A binder at this site had to cover a patch of aliphatic and aromatic side chains while accommodating the lysines and arginines around its rim. The target was a four-helix bundle protein from Bacteroidota, or possibly one domain of it. All structures and outcomes here were computed, and none was confirmed by experiment.

Target sequence: MEERSVIKSFRDLEVYQFSFEAAMQIFQMTRNFPKDEMYSLTSQIVRSSRSVPANISEGWAKRKFEGVFKQHLIHALGSCAETTTWLDFAQACEYLENESFEKNRENYKRIGMMLNKLHKRWQSF

Starting binder: DEESSEEFSEYEQETIAQLAEAFDGGDDKLFKKIIKKAIKELGLDDLESRFDRFQLMLIKADDIDDKTRKKMWKKIKKLLKEIEEEEEEED

Backbone model:
């Protein structure tokens, strides 16, 4: 029996995989931020971006409880909005090339859309 | 890897399209047959994995309006329980 058709863990979820990859792109982006931001903007955007897949994984583990799962999806959406706020600051501070800014903004727009669908359409058994 | 993921996604999309067509046509026997085929082809061996997979496939189907999506999901849940009960009786 092929294992790829079975969701064995949250790691098999498309939204988890994409949000994890998006967070890694944020991490790589921040390597060019000034050292002065190490404990401020850099730490904030790395934390918020990683909070997205973290909330997805926690919510998935609890998905039999619809309200609990959806609450974690709301927290993940909040972390998406927080991450875009930090991207706006990074752009305003001129830490980012336009291409990098736009790509990361589009990533978080797409993650938000996936999370909204899941939040709207999920029904626990 | 990625190639396998794309092939899996295509099968899921086709399965939901076939379910929607059978649902719209009121063909309950075909609807159940499609579900049984997908369970076998996707290797879904317990009720939880079947609920997860079918619900995720249906959630991704943007071409289905929300009212129809809810009705289809209710029907799928009922049939998944029936199929599991039939399998337990065979064992």
């Amino acid at each position: 029996m092929e294992e790829r058709s079975v969701i064995k863990s949250f790691r098999d979820l498309e939204v988890y995989q994409f949000s994890f990859e998006a967070a890694m792109q944020i991490f790589q982006m921040t390597r060019n931020f000034p050292k002065d931001e190490m404990y401020s903007l850099t730490s904030q955007i790395v934390r918020s971006s990683r909070s997205v897949p973290a909330n997805i994984s926690e919510g998935w583990a609890k998905r039999k409880f619809e309200g609990v799962f959806k609450q974690h999806l709301i927290h993940a959406l909040g972390s998406c909005a927080e991450t875009t706020t930090w991207l706006d600051f990074a752009q305003a501070c001129e830490y980012l090339e336009n291409e990098s800014f736009e790509k990361n903004r589009e990533n978080y727009k797409r993650i938000g859309m996936m999370l909204n669908k899941l939040h709207k359409r999920w029904q626990s058994f | 890897d990625e190639e396998s993921s794309e092939e899996f996604s295509e099968y899921e999309q086709e399965t939901i399209a076939q379910l929607a067509e059978a649902f719209d046509g009121g063909d309950d026997k075909l609807f159940k047959k499609i579900i049984k085929k997908a369970i076998k082809e996707l290797g879904l061996d317990d009720l939880e994995s079947r609920f997860d997979r079918f619900q995720l496939m249906l959630i991704k189907a943007d071409d289905i309006d929300d009212k129809t999506r809810k009705k289809m999901w209710k029907k799928i849940k009922k049939l998944l329980k029936e199929i599991e009960e039939e399998e337990e009786e065979e064992d």

The 91-residue minibinder laid its third helix across target Ile7, Leu13, Trp60, Leu118 and Trp122. Each candidate was made from the parent, the best design up to that point.

The first candidate changed binder Lys60 to Ala and Lys70 to Arg. Lys60, on helix 3, had formed a salt bridge with target Glu14, while Lys70, on helix 4, grazed target Gln123. Predicted affinity held level, and the parent stayed. Ala60 lost the bridge and Arg70 remained marginal, suggesting that this ion pair contributed little.

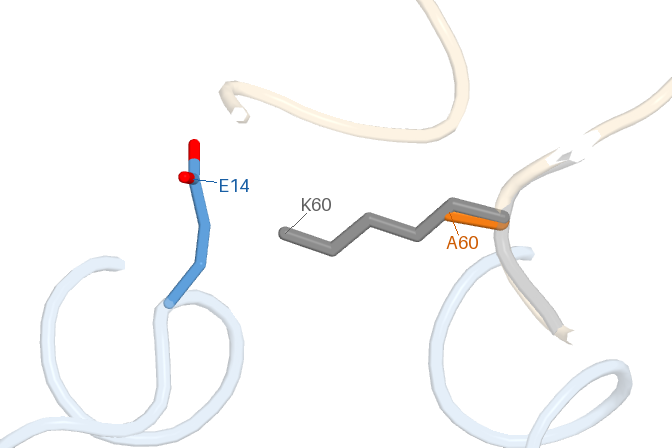
Binder Lys60 to Ala near target Glu14, with the old side chain gray, the new one orange and target residues blue. Here and below, any dashes link polar atoms that lie close in one sampled model; the text counts only contacts that most of the models share.

Binder Gln55 to Met altered a helix 3 residue that lay against target Trp122 and Gln123 and hydrogen-bonded to the latter's backbone. The predicted gain was large, and this became the parent. Met55 kept both neighbors without the hydrogen bond, and the binder shifted, bringing its Lys70 and Lys77 against target Gln123 and Phe125. A flexible nonpolar chain probably suited the tryptophan better than an amide did.

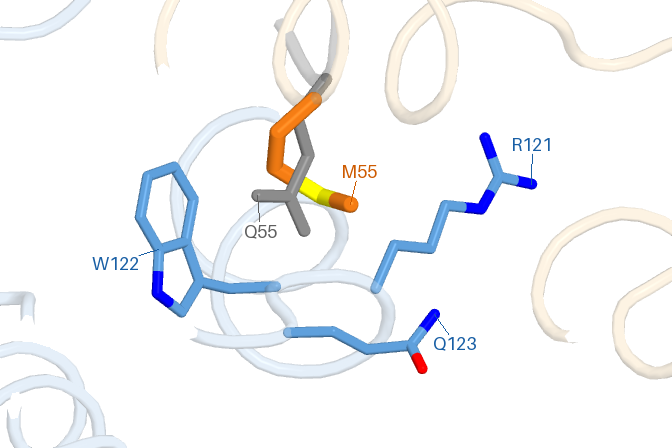
Binder Gln55 to Met beside target Arg121, Trp122 and Gln123.

Next, binder Asp1 to Tyr, away from the interface, accompanied Met55 to Leu, against target Trp122 and Gln123. The pair was computed to be unfavorable and was dropped. Leu55 reached the same residues, but binder Lys70 lost its packing against Gln123. Branched leucine may have fitted less well than methionine.

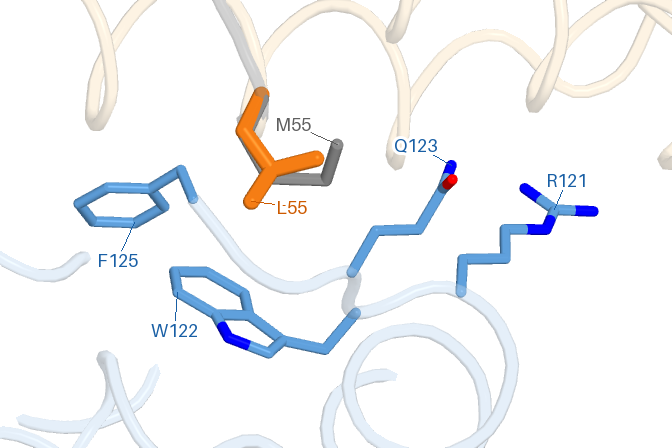
Binder Met55 to Leu beside target Trp122, Gln123 and Phe125.

One candidate combined binder Ser5 to Trp, Asp62 to Trp, Arg69 to Trp and Trp73 to Tyr. Ser5 had no steady partner, and the loop residue Asp62 bridged target Lys117 and Arg121. On helix 4, Arg69 met target Arg121, and Trp73 met target Gln123 and Phe125. Predicted affinity fell sharply, so the parent stood. Trp5 reached target Arg110, Met113 and Met114, Trp69 stayed on Arg121, and Tyr73 hydrogen-bonded to the backbone of target Ser124. Trp62 traded salt bridges for packing, a plausible cost that was not isolated.

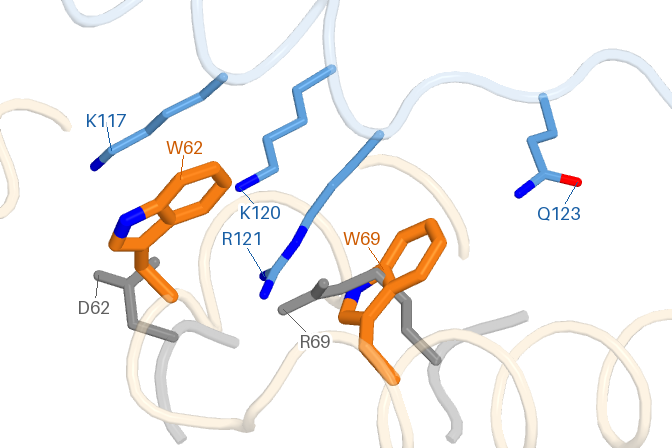
Binder Asp62 to Trp and Arg69 to Trp near target Lys117, Lys120 and Arg121.

On helix 3, binder Ile59 to Ser replaced a side chain nestled among target Lys117, Leu118, Arg121 and Trp122. A large predicted loss ruled it out. Ser59 kept only Arg121, including a backbone hydrogen bond, and the pose moved. Serine was probably too small and polar to cover this surface.

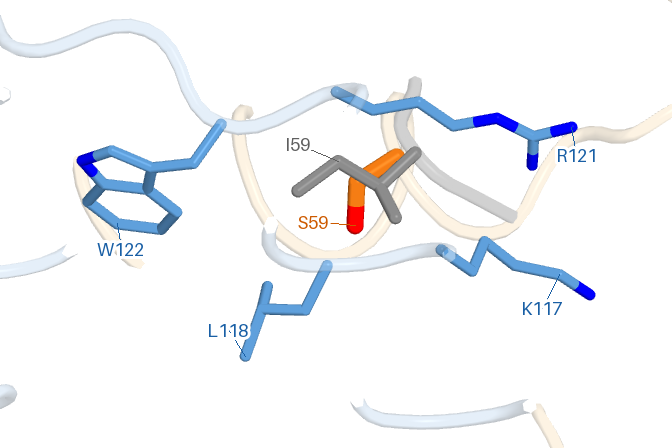
Binder Ile59 to Ser among target Lys117, Leu118, Arg121 and Trp122.

Binder Asp62 to Leu changed just the residue paired with target Lys117 and Arg121. It was predicted to weaken binding greatly and was discarded. Leu62 found no lasting contact and the binder shifted, which suggested that the carboxylate anchored this loop between two positive charges.

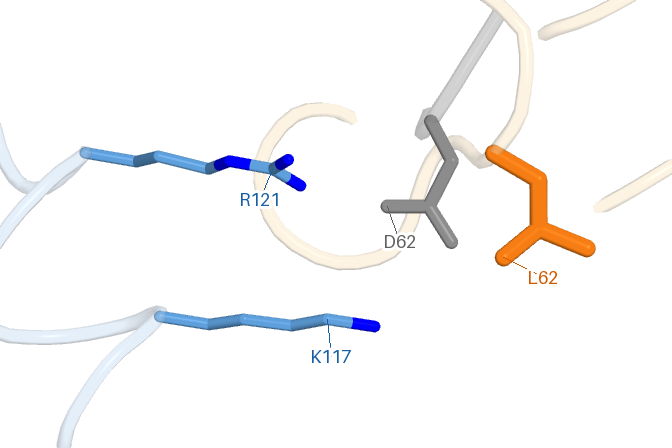
Binder Asp62 to Leu near target Lys117 and Arg121.

In the loop before helix 3, binder Leu44 to Lys replaced a residue resting on target Val6. Predicted binding was essentially unchanged, and the parent remained. Lys44 made no steady contact, while binder Asp52 and Leu56 picked up packing. The leucine's contribution was apparently small or offset.

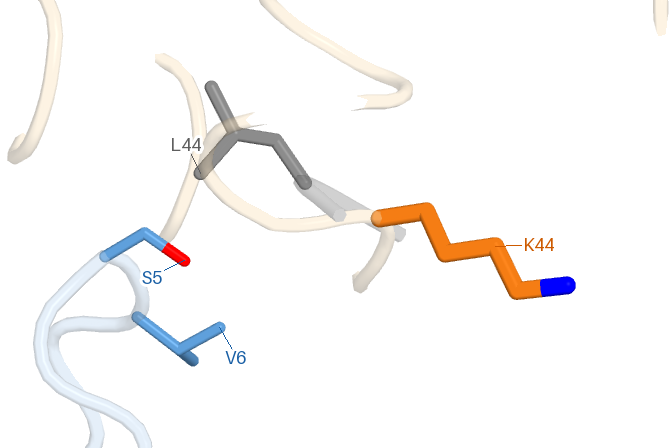
Binder Leu44 to Lys near target Ser5 and Val6.

Binder Arg53 to Asn and Ile59 to Val came together on helix 3. Arg53 had touched target Ser5 and Ile7, hydrogen-bonding to the serine's backbone, and Ile59 sat among target Lys117, Leu118, Arg121 and Trp122. Predicted affinity rose, and both changes were carried forward. Asn53 bonded to the Ile7 backbone, Val59 kept all its neighbors except Trp122, and binder Leu56 regained target Leu13 and Trp122. Shorter side chains may have let the helix settle, with valine preserving the nonpolar cover that serine lacked. Neither change could be credited alone.

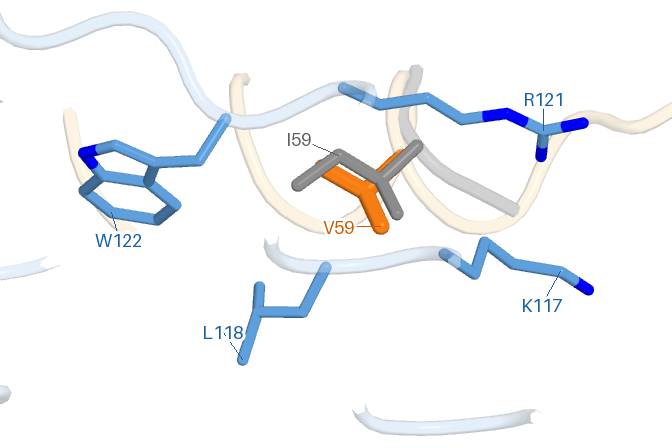
Binder Ile59 to Val among target Lys117, Leu118, Arg121 and Trp122.

On helix 1, binder Glu6 to Val and Ser9 to Tyr changed residues with no regular target partner. The computed effect was neutral, and neither was kept. Both new side chains also stayed clear of the target, which probably explained the result.

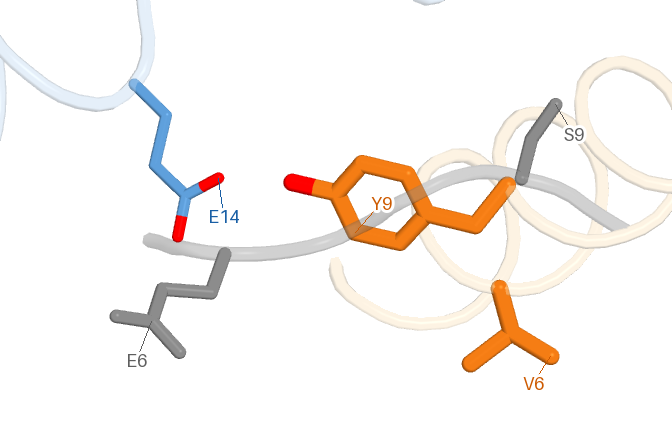
Binder Glu6 to Val and Ser9 to Tyr with target Glu14, the old binder overlaid on the new pose.

Binder Glu3 to Leu altered the amino-terminal loop at a position without stable contact. Predicted affinity hardly moved, leaving the parent in place. Leu3 only brushed target Arg4, presumably too lightly to matter.

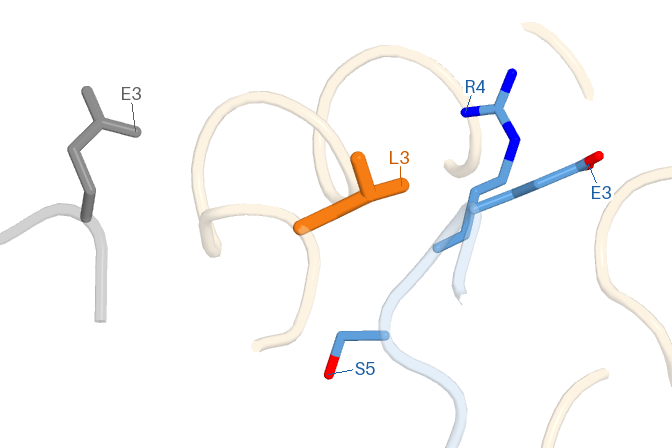
Binder Glu3 to Leu near target Glu3, Arg4 and Ser5, the old binder overlaid on the new pose.

Binder Glu6 to Asp, outside the interface, was paired with Asp52 to Glu on helix 3, where the aspartate lay against target Trp60 and bridged Arg63. The candidate was computed to be strongly unfavorable and was set aside. Asp6 stayed free, while Glu52 kept both partners and added target Phe125. The contacts did not explain the loss, although the extra methylene may have crowded the site.

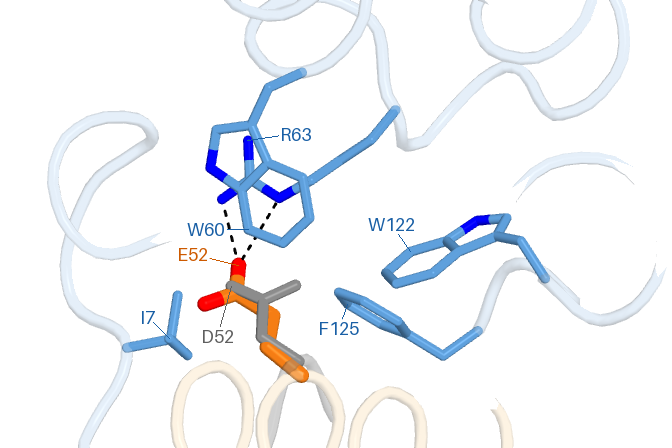
Binder Asp52 to Glu near target Trp60, Arg63 and Phe125.

Another candidate carried binder Phe8 to Tyr, Glu41 to Lys, Leu56 to Met and Lys60 to Arg. Phe8 and Glu41, on helices 1 and 2, lacked steady contacts. Leu56 sat on target Ile7, Leu13, Trp60 and Trp122, and Lys60 skimmed target Glu14 and Arg121. A predicted gain made this the parent. Met56 added target Leu118, whereas Tyr8 and Arg60 touched the target only lightly and Lys41 stayed free. Methionine's reach across the hydrophobic patch was a likely contributor, though it was never tested separately.

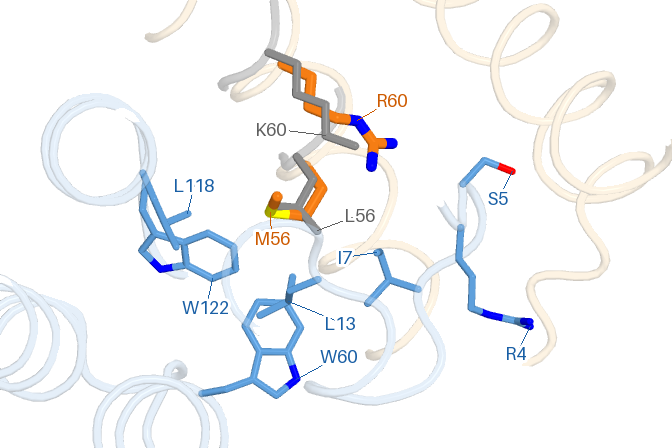
Binder Leu56 to Met and Lys60 to Arg with target Arg4, Ile7, Leu13, Trp60, Leu118 and Trp122.

Binder Tyr8 to Val, Glu48 to Gly, Phe51 to Tyr and Asp62 to Glu followed. Tyr8 had grazed target Ser5, and Asp62 bridged target Lys117 and Arg121. On helix 3, Glu48 paired with target Arg63 and Phe51 leaned on target Phe125. Predicted affinity fell, and the set was rejected. Val8 rested against that serine and Glu62 kept both bridges, but Gly48 and Tyr51 lost their partners. Those losses, or glycine's poor helix propensity, could have been responsible.

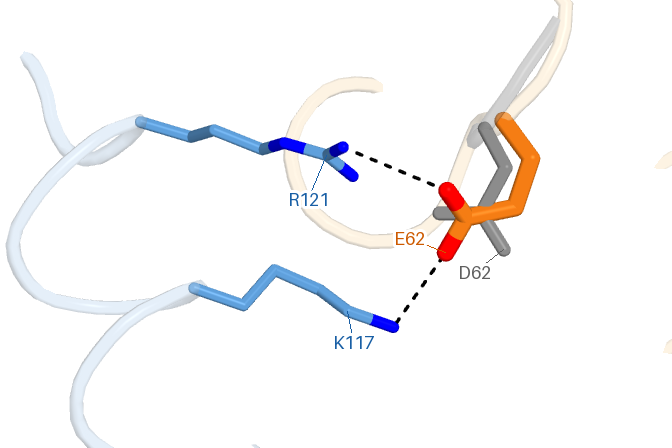
Binder Asp62 to Glu near target Lys117 and Arg121.

Binder Asp24 to Glu lengthened a helix 1 residue distant from the target. It made no appreciable difference to predicted binding and was not adopted. Glu24 kept the same charge and remained out of reach.

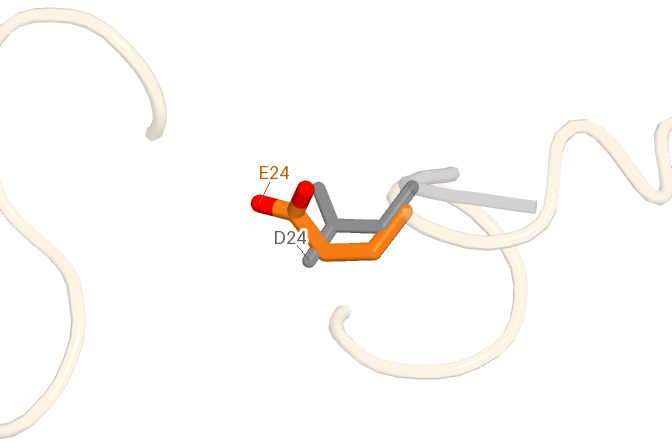
Binder Asp24 to Glu, with no target residue near enough to draw.

Also on helix 1, binder Ser9 to Ala replaced a residue in glancing contact with target Ser5. The change was predicted to strengthen binding and was retained. Ala9 merely grazed target Arg4, but binder Ser5 now met target Glu3 and hydrogen-bonded to the Arg4 backbone, while binder Tyr8 settled against that arginine. Alanine may have steadied the helix beside the target's amino-terminal segment, where bulky tyrosine had shown no benefit.

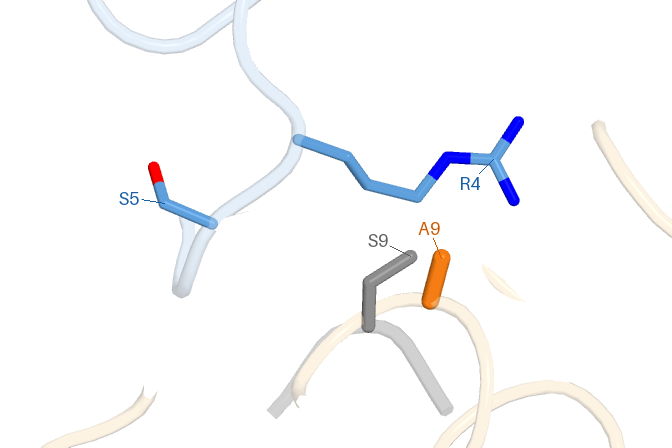
Binder Ser9 to Ala near target Arg4 and Ser5.

Binder Phe51 to Trp and Arg60 to Ile changed residues lying against target Phe125 and Arg4, respectively. The result was a predicted loss, and the parent stayed. Trp51 still met Phe125, while Ile60 only skimmed target Arg4 and Arg121. Any relief from separating two arginines was perhaps outweighed by lost packing or the larger ring.

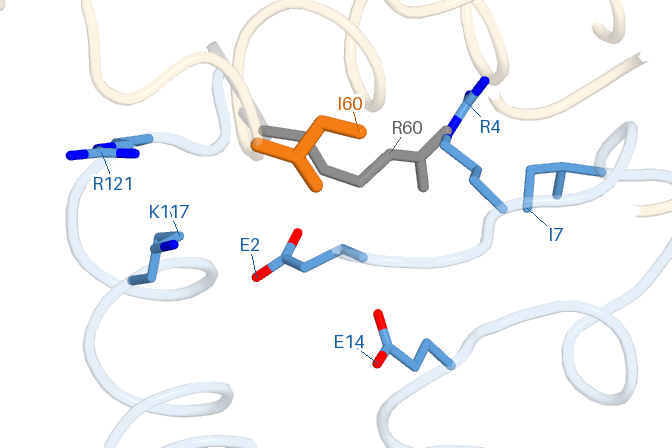
Binder Arg60 to Ile near target Arg4, Ile7, Glu14 and Arg121.

The best design was the Ser9 to Ala candidate, which also carried Phe8 to Tyr, Glu41 to Lys, Arg53 to Asn, Gln55 to Met, Leu56 to Met, Ile59 to Val and Lys60 to Arg. Its interface was modelled with confidence, and its predicted gain over the start was large.

Final binder: DEESSEEYAEYEQETIAQLAEAFDGGDDKLFKKIIKKAIKKLGLDDLESRFDNFMMMLVRADDIDDKTRKKMWKKIKKLLKEIEEEEEEED

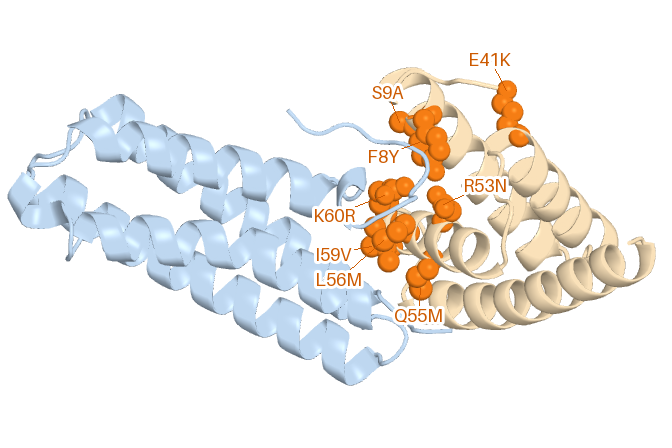
The final complex, with the target pale blue, the binder pale orange and side chains that differ from the start as orange spheres.

The predictions favored a nonpolar center on binder helix 3: methionine at 55 against target Trp122, methionine at 56 spanning the hydrophobic patch, and valine or isoleucine at 59 beside target Leu118. Around it they favored short acids, with binder Asp62 between target Lys117 and Arg121 and binder Asp52 at target Arg63. The best model also used binder Glu48 at that arginine, Phe51 against target Phe125, and Asn53 at the backbone of target Ile7. A small alanine at binder position 9 appeared to help helix 1 engage target Arg4.

The clearest things to avoid were serine at binder position 59 and a hydrophobic replacement for Asp62. Glutamate at 52, leucine at 55, glycine at 48, isoleucine at 60 and larger aromatics at 51 were also suspect, though each appeared only alongside other changes. Added contacts alone did not reliably bring a predicted gain.